Researcher: The target is a DUF2255 family protein from Bacteroidota: MNFPEEFYAHLATHNYTEIKGGTERDNFLEIWVVSVNNRVFARSWNKSARSWFTAFLEKGVGQLKYGEKVINVKGEKLDATAPIQKQINQAYLKRYNQKENIFYSEGITQPEYLDYTIEFFFGQVSQT

The starting binder is a nanobody: EVQLVESGGGVVQPGGSLRLSCAASGFNFEILNSYWYRQAAGIERELIASIFSDGTTKYADSVKGRFTISRDNSENTMYLQMNSLRAEDTGLYYCVKLIIDLSDEYSDKPYPHWGQGTLVTVSS

Predicted complex (target, then binder):
């Protein structure tokens, strides 16, 4: 199920989206979110045992916020060997190719961050 | 807090060599990527060398083949070996490390931490 059109427009025009992993966190964090063929991904810089990434690994659900809108999402870890990982790298590098951003986009596209990639899905938190 | 201390700058003749060092100290942080920048008078800072967390390196065309970035096994100290120095290499050299604060659960974005700089003068 595609995200709302305004969400894709937000990704194209704003550097940051806010995220909350799981159901027990109180505060949103700013992250980069990219899309590839309407599929939505993010990588976590934080490799610690407690992060928005690990909250998605544990709970499978969370929220994204853009402007004043909050949407419920399912999030799944993307396999580091998934072929789309190369396209995700290119999405980061293309979207964040400004002088002030290349520093970070080259960093987040390093091989170790393939293991820290979540794909987000809109419109369903599990009913079962 | 993280502290970065550069050393190894000085005056050298054209064609000479210098080795810069950058030592990091602090608590509750993780160093992701490390960089050397330089700034000549009247010019914006230039990224010249990068070393990523997996050990991969990149260089600006202006220094490729002459400069080598490296780090020790602890990642606490990184180095820049500068060979075949030229007058245009004169400038203030900054150690920069991309750092994530492990105690800050309200942010998942690293920030660049800059050293004070060490001066390199290549003079005939």
């Amino acid at each position: 199920m595609n995200f709302p059109e305004e969400f894709y427009a937000h990704l194209a025009t704003h550097n940051y989206t806010e995220i909350k992993g799981g159901t027990e966190r109180d505060n949103f964090l700013e992250i980069w979110v990219v899309s590839v063929n309407n599929r939505v991904f993010a990588r976590s810089w934080n490799k610690s045992a407690r992060s928005w990434f690990t909250a998605f690994l544990e709970k499978g659900v969370g929220q994204l916020k853009y402007g004043e809108k909050v949407i419920n999402v399912k999030g799944e870890k993307l396999d580091a060997t998934a072929p789309i990982q190369k396209q995700i790298n290119q999405a980061y590098l293309k979207r964040y190719n400004q002088k002030e951003n290349i520093f970070y986009s080259e960093g987040i596209t390093q091989p170790e961050y393939l293991d820290y990639t979540i794909e987000f899905f809109f419109g369903q938190v599990s009913q079962t | 807090e993280v502290q970065l201390v550069e050393s190894g700058g000085g005056v050298v003749q054209p064609g000479g060599s210098l080795r810069l060092s950058c030592a990091a100290s602090g608590f509750n942080f993780e160093i992701l990527n490390s960089y050397w920048y330089r700034q000549a008078a009247g010019i914006e800072r230039e990224l010249i060398a990068s070393i990523f967390s997996d050990g991969t390196t990149k260089y600006a065309d202006s220094v490729k083949g002459r400069f080598t970035i490296s780090r020790d096994n602890s990642e606490n100290t990184m180095y820049l070996q500068m060979n075949s120095l030229r007058a245009e290499d004169t400038g203030l050299y900054y150690c920069v490390k991309l750092i994530i604060d492990l105690s800050d659960e309200y942010s998942d974005k690293p920030y660049p931490h800059w050293g004070q700089g060490t001066l390199v003068t290549v003079s005939s």

Where do they meet?

Modeller: The binder's CDR3 lies across a target loop carrying Trp45, Asn46 and Arg50, and reaches a helix bearing Phe103 and Tyr104. CDR1 also meets target Trp45 and Phe103, while CDR2 sits by target Glu106, Gln110 and Glu112. Numbering is sequential along each chain, not by an antibody scheme. Every structure and binding outcome here is a computational prediction, not a measurement.

Researcher: Taking the binder's mutations in turn, what does proline 112 to isoleucine do? This CDR3 proline rests against target Tyr104.

Modeller: Predicted affinity rises, and this mutant becomes the baseline. Isoleucine touches both target Phe103 and Tyr104, so its branched hydrocarbon probably covers the aromatic pair better. Elsewhere, binder Glu30 gains a salt bridge to target Lys47, and binder Leu32 meets target Tyr113. Binder Glu30 also replaces Asp54 as the negative charge near target Glu112.

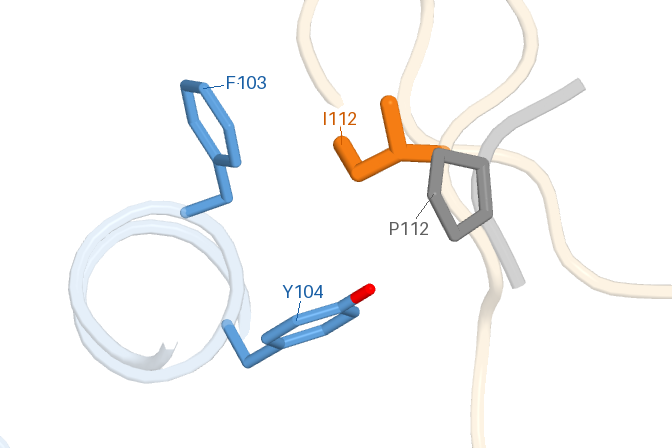
Proline 112 to isoleucine beside target Phe103 and Tyr104, with the old side chain gray, the new one orange and target residues blue. Each close-up shows one of several predicted models, with close polar atoms joined by dashes; only those that persist from model to model count as bonds in the text.

Researcher: In CDR2, Ser53 hydrogen-bonds to target Gln110 and Glu112. What about serine 53 to aspartate?

Modeller: The mutation is predicted to be deleterious. Aspartate forms a salt bridge with target Lys47, but both hydrogen bonds go, as does binder Glu30's bridge to that lysine. Its charge also sits near target Glu112, and repulsion probably adds to the cost.

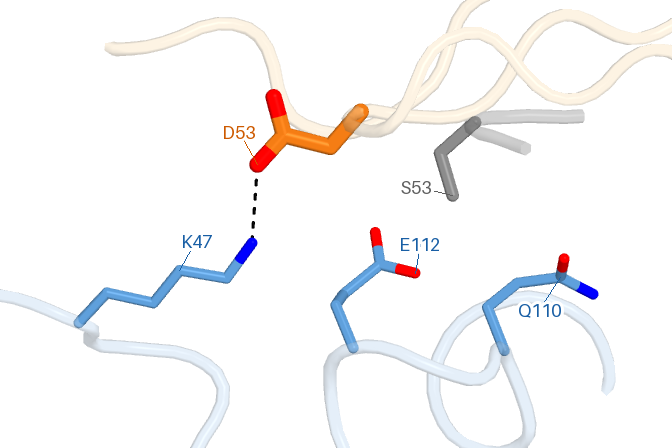
Serine 53 to aspartate, with target Lys47, Gln110 and Glu112.

Researcher: And leucine 98 to aspartate, where CDR3 leans on target Tyr104?

Modeller: Predicted affinity falls sharply. The mutant has no reliable modelled placement, so its contacts cannot be read. A likely cause is the cost of burying a charge against an aromatic surface.

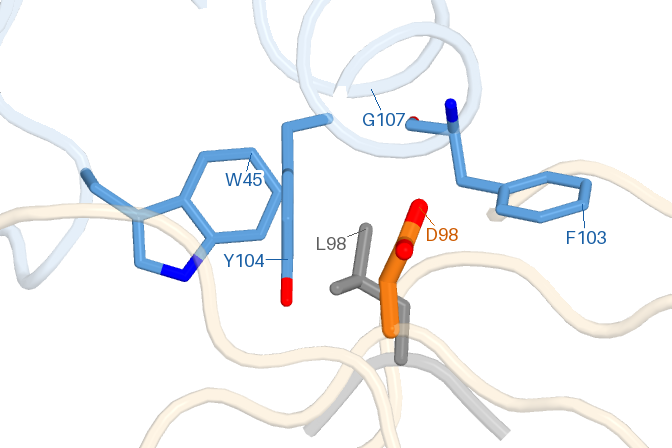
Leucine 98 to aspartate, with target Trp45, Phe103, Tyr104 and Gly107.

Researcher: How does serine 53 to glycine fare, given the serine's bonds to target Gln110 and Glu112?

Modeller: It is predicted to be neutral, and the baseline keeps serine. Glycine only grazes target Glu112, which suggests those hydrogen bonds are dispensable and that aspartate's problem is more likely its charge.

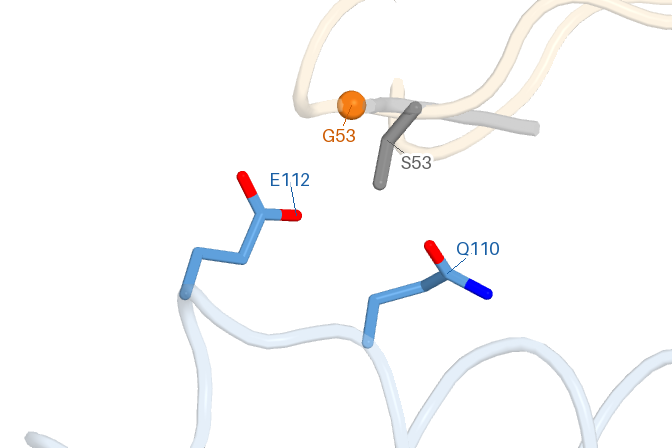
Serine 53 to glycine, with target Gln110 and Glu112.

Researcher: Next door, binder Phe52 lies against target Glu106 and Gln110. What happens with phenylalanine 52 to histidine?

Modeller: Computed affinity falls. Histidine still touches target Gln110 but trades Glu106 for Glu112. The smaller, more polar ring may cover the hydrocarbon parts of these side chains less well.

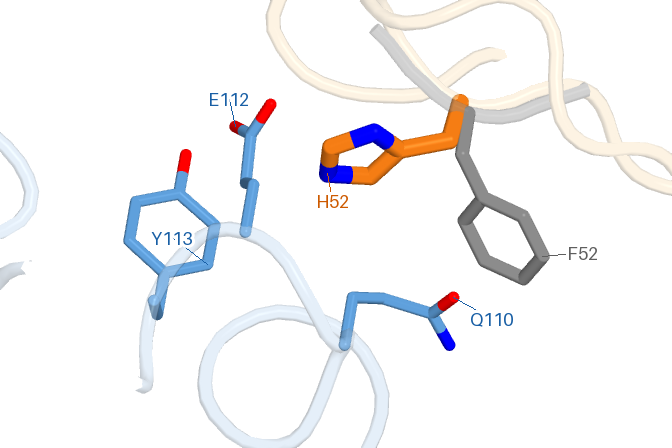
Phenylalanine 52 to histidine, with the old binder laid onto the new pose beside target Gln110, Glu112 and Tyr113.

Researcher: What about tyrosine 106 to lysine in CDR3? The tyrosine brushes target Asn27 and Leu29.

Modeller: Predicted affinity is about the same, so tyrosine stays. Lysine just skims target Leu29, and neither side chain seems to contribute much in this baseline.

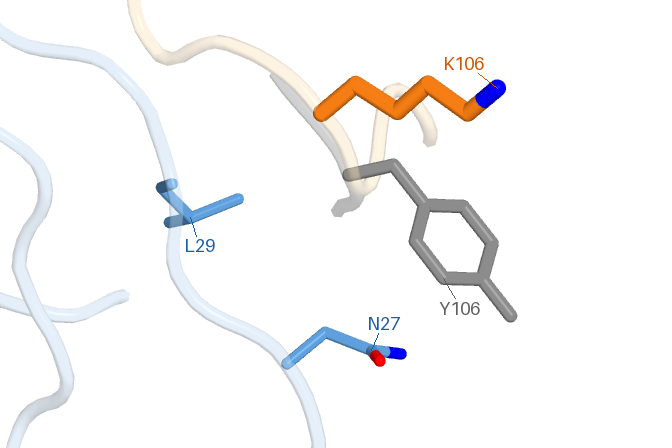
Tyrosine 106 to lysine, with target Asn27 and Leu29.

Researcher: Back at the leucine against target Tyr104, what does leucine 98 to serine do?

Modeller: It is predicted to be strongly deleterious, and no trustworthy bound arrangement emerges. Serine is uncharged, so charge alone cannot account for this position's sensitivity. Both replacements give up leucine's nonpolar bulk, which is probably the shared problem.

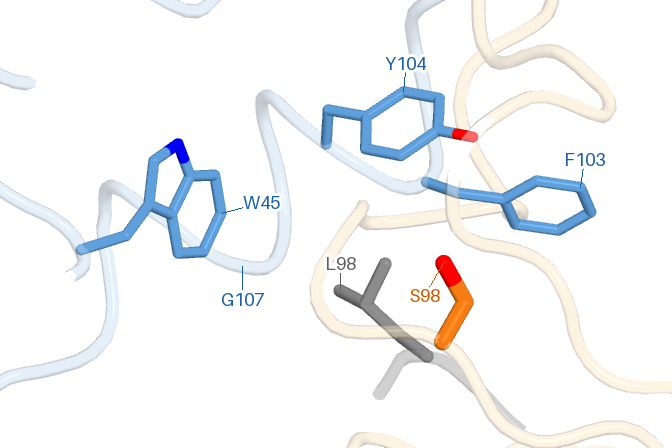
Leucine 98 to serine, laid onto the earlier design's pose beside target Trp45, Phe103, Tyr104 and Gly107.

Researcher: And asparagine 28 to glycine? That CDR1 residue has no consistent contact with the target.

Modeller: The prediction is neutral, and the mutation is not carried forward. Glycine makes no lasting contact either, as fits a position outside the interface.

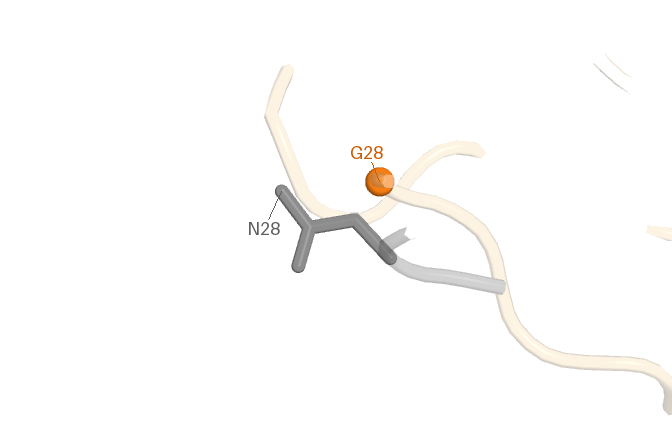
Asparagine 28 to glycine, with no target residue near enough to draw.

Researcher: Also in CDR1, Tyr35 sits against target Phe103. How does tyrosine 35 to isoleucine compare?

Modeller: Modelled affinity falls. Isoleucine still reaches target Phe103, but a short, branched side chain may be a poor substitute for the contact between two aromatic rings.

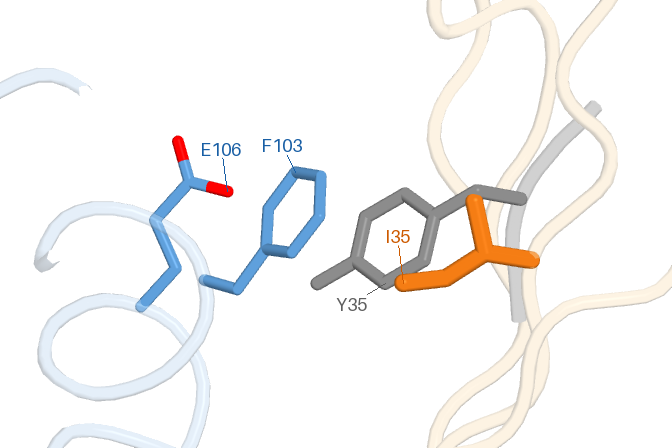
Tyrosine 35 to isoleucine, with target Phe103 and Glu106.

Researcher: The baseline's Ile112 touches target Phe103 and Tyr104. What about isoleucine 112 to phenylalanine?

Modeller: That is predicted to be deleterious. Phenylalanine touches the same two residues, so the contacts alone do not explain it. Its rigid, flat ring may fit the space less well.

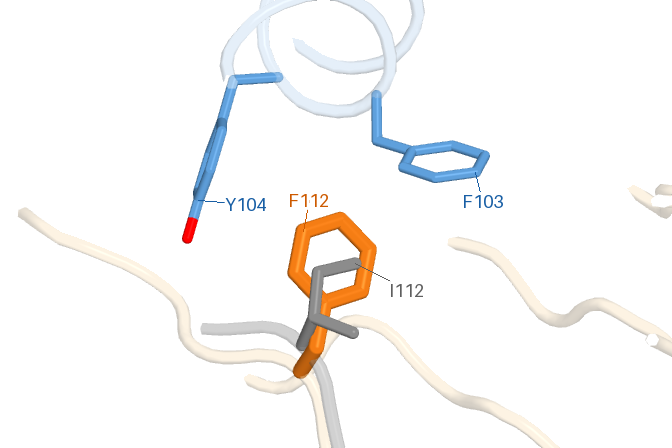
Isoleucine 112 to phenylalanine, with target Phe103 and Tyr104.

Researcher: And isoleucine 112 to threonine, against that same aromatic pair?

Modeller: Predicted affinity falls. Threonine stays against target Phe103, but meets Tyr104 through a backbone hydrogen bond in place of packing. It is branched like isoleucine but smaller and polar, so lost hydrophobic contact is a plausible cause.

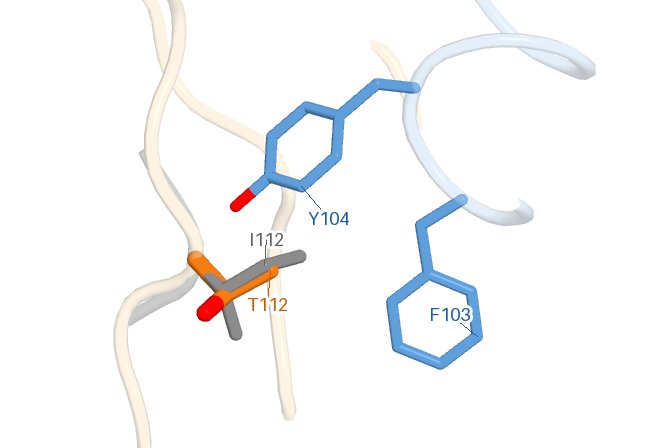
Isoleucine 112 to threonine, with target Phe103 and Tyr104.

Researcher: What does tyrosine 35 to methionine do at the contact with target Phe103?

Modeller: The computed effect is deleterious. Methionine keeps that contact, but Tyr37 in the binder's framework loses its own with Phe103. New CDR3 contacts with target Asn46 and Arg25 apparently do not make up for replacing a ring with a flexible chain.

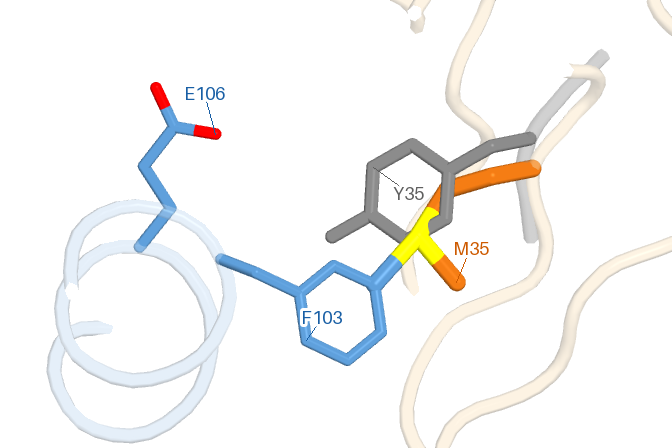
Tyrosine 35 to methionine, with target Phe103 and Glu106.

Researcher: And tyrosine 35 to leucine, again facing target Phe103?

Modeller: Expected affinity falls here too, although leucine also touches Phe103. Three nonpolar replacements preserve the contact without matching tyrosine, which suggests that its ring, its hydroxyl or both matter.

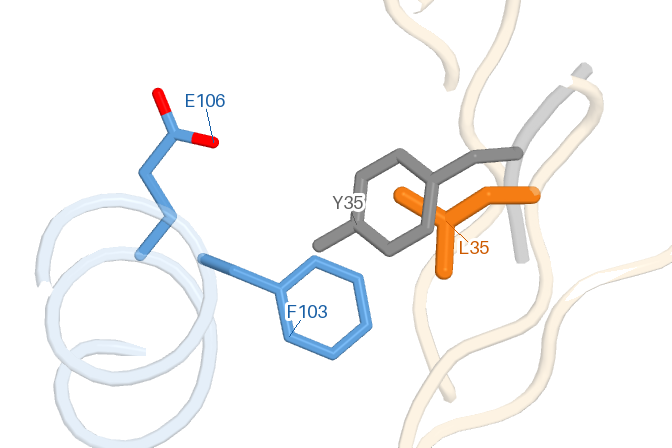
Tyrosine 35 to leucine, with target Phe103 and Glu106.

Researcher: How about isoleucine 112 to tryptophan, where the binder meets target Phe103 and Tyr104?

Modeller: It is predicted to be deleterious, and the complex cannot be modelled with confidence. Tryptophan may simply be too large. Taken with proline, phenylalanine and threonine, it points to a preference for a medium-sized aliphatic side chain.

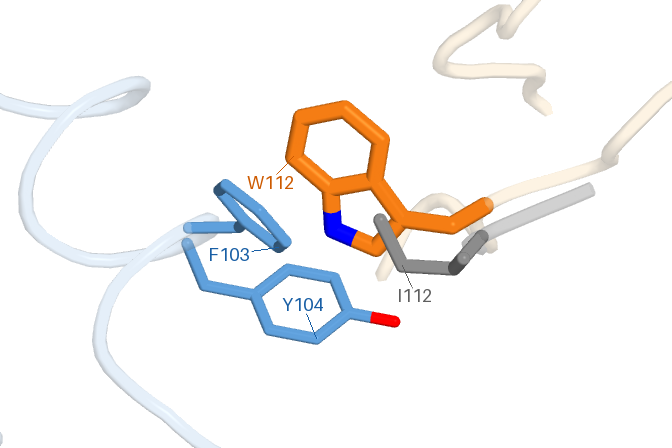
Isoleucine 112 to tryptophan, with target Phe103 and Tyr104.

Researcher: What happens with leucine 98 to isoleucine, at the contact with target Tyr104?

Modeller: Predicted affinity falls, though less steeply than with aspartate or serine. The mutant's placement is too uncertain to give contacts. Isoleucine has leucine's size and hydrophobicity but branches nearer the backbone, so shape probably matters as well.

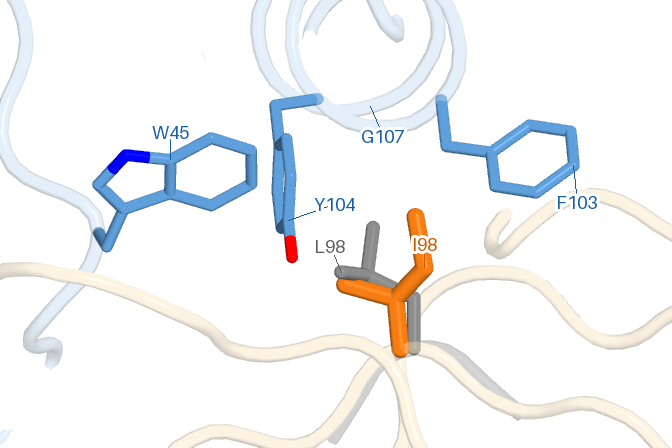
Leucine 98 to isoleucine, with target Trp45, Phe103, Tyr104 and Gly107.

Researcher: Further along CDR3, Ile100 rests on target Trp45. What about isoleucine 100 to phenylalanine?

Modeller: This is predicted to be beneficial, and it joins Ile112 in the baseline. Phenylalanine keeps the contact with target Trp45 and extends to Asn46. The broader ring probably covers more of that loop while offering the tryptophan an aromatic partner. Binder Leu32 loses touch with target Tyr113, but that also happens in neutral and deleterious mutants, so it explains little.

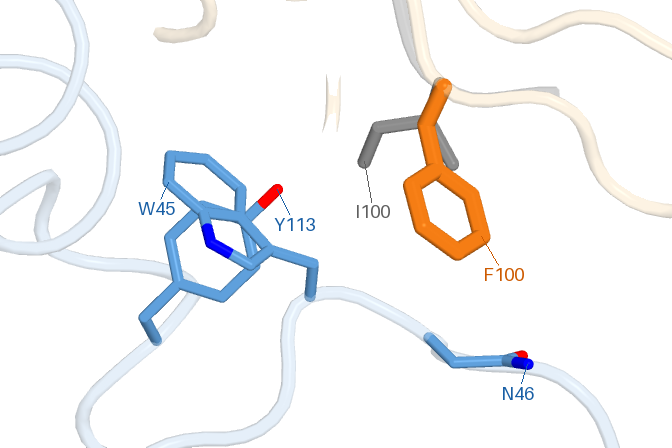
Isoleucine 100 to phenylalanine, with target Trp45, Asn46 and Tyr113.

Researcher: And aspartate 108 to leucine? This CDR3 aspartate nestles against target Ser44, Trp45 and Trp52, hydrogen-bonding to Ser44, Trp52 and the backbone of Trp45 and Asn46.

Modeller: Modelled affinity falls, so aspartate stays. Leucine lies against target Leu29 instead, and binder Lys109 picks up a contact with target Trp45. A hydrocarbon side chain cannot accept hydrogen bonds, and losing that network is the likely cost.

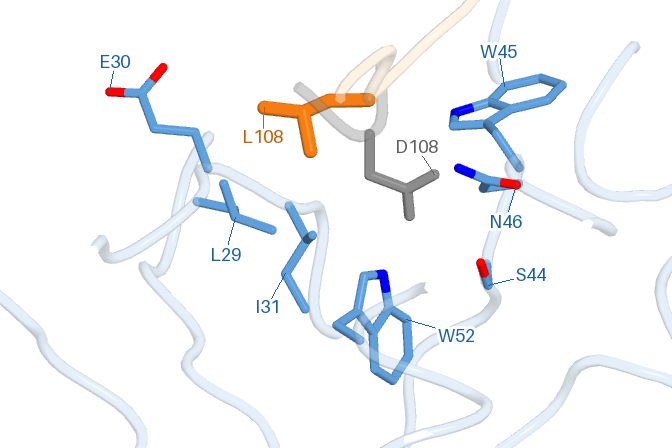
Aspartate 108 to leucine, with target residues including Leu29, Ser44, Trp45, Asn46 and Trp52.

Researcher: In the same binder loop, Glu105 lies against target Arg50 and forms a salt bridge with it. What does glutamate 105 to proline do?

Modeller: Predicted affinity rises, and the baseline takes the mutation. The salt bridge goes, but proline still touches target Arg50, and its backbone now hydrogen-bonds to target Asn46 and Ser48. Binder Asn33 also gains a hydrogen bond to the backbone of target Glu106. Proline restricts backbone rotation, so it may hold CDR3 in a shape that suits the target loop, outweighing the lost charge pair.

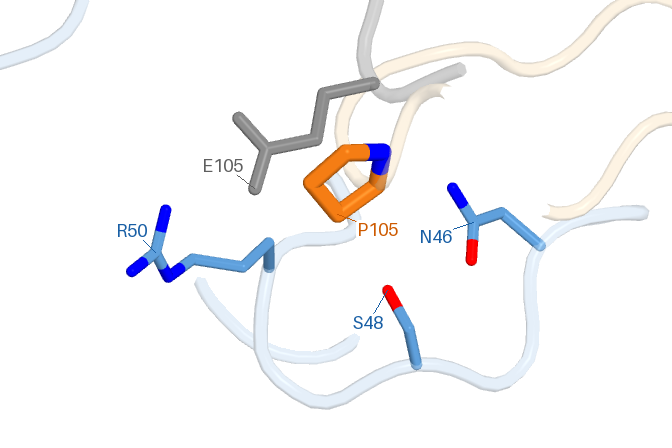
Glutamate 105 to proline, with the old binder laid onto the new pose beside target Asn46, Ser48 and Arg50.

Researcher: Which design comes out best overall?

Modeller: The one combining proline 112 to isoleucine, isoleucine 100 to phenylalanine and glutamate 105 to proline. Its predicted binding is far better than the starting nanobody's, and its interface is modelled with confidence.

Its sequence is: EVQLVESGGGVVQPGGSLRLSCAASGFNFEILNSYWYRQAAGIERELIASIFSDGTTKYADSVKGRFTISRDNSENTMYLQMNSLRAEDTGLYYCVKLIFDLSDPYSDKPYIHWGQGTLVTVSS

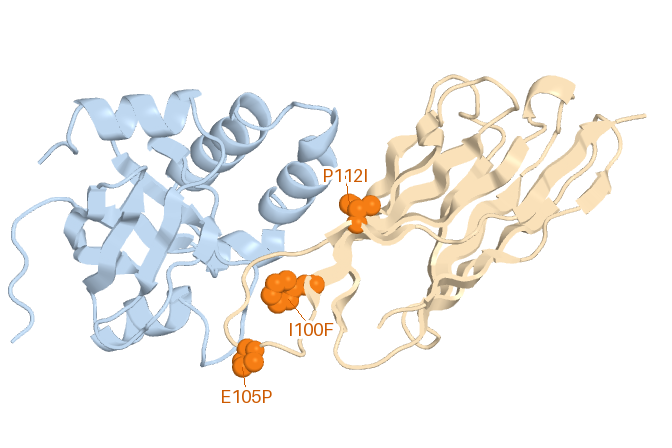
The whole final complex, with the target pale blue, the binder pale orange and the side chains that differ from the start as orange spheres.

Researcher: So what does this target want from a binder?

Modeller: The predictions favor closely fitted hydrophobic cover over target Trp45, Phe103 and Tyr104. On the binder, that means leucine at 98, isoleucine at 112, tyrosine at 35 and phenylalanine at 100. Along the target loop from Ser44 towards Trp52, they favor hydrogen-bond partners, supplied by the side chain of binder Asp108 and the backbone of Pro105. In CDR2, they prefer phenylalanine to histidine at 52.

They disfavor small polar or charged residues at binder position 98 most strongly, and even isoleucine falls short there. They also argue against aromatic rings or threonine at 112, aliphatic replacements at 35, leucine at 108, and a negative charge at 53 beside target Glu112. Binder positions 28, 53 and 106 look more forgiving, taking glycine, glycine and lysine respectively with little predicted change.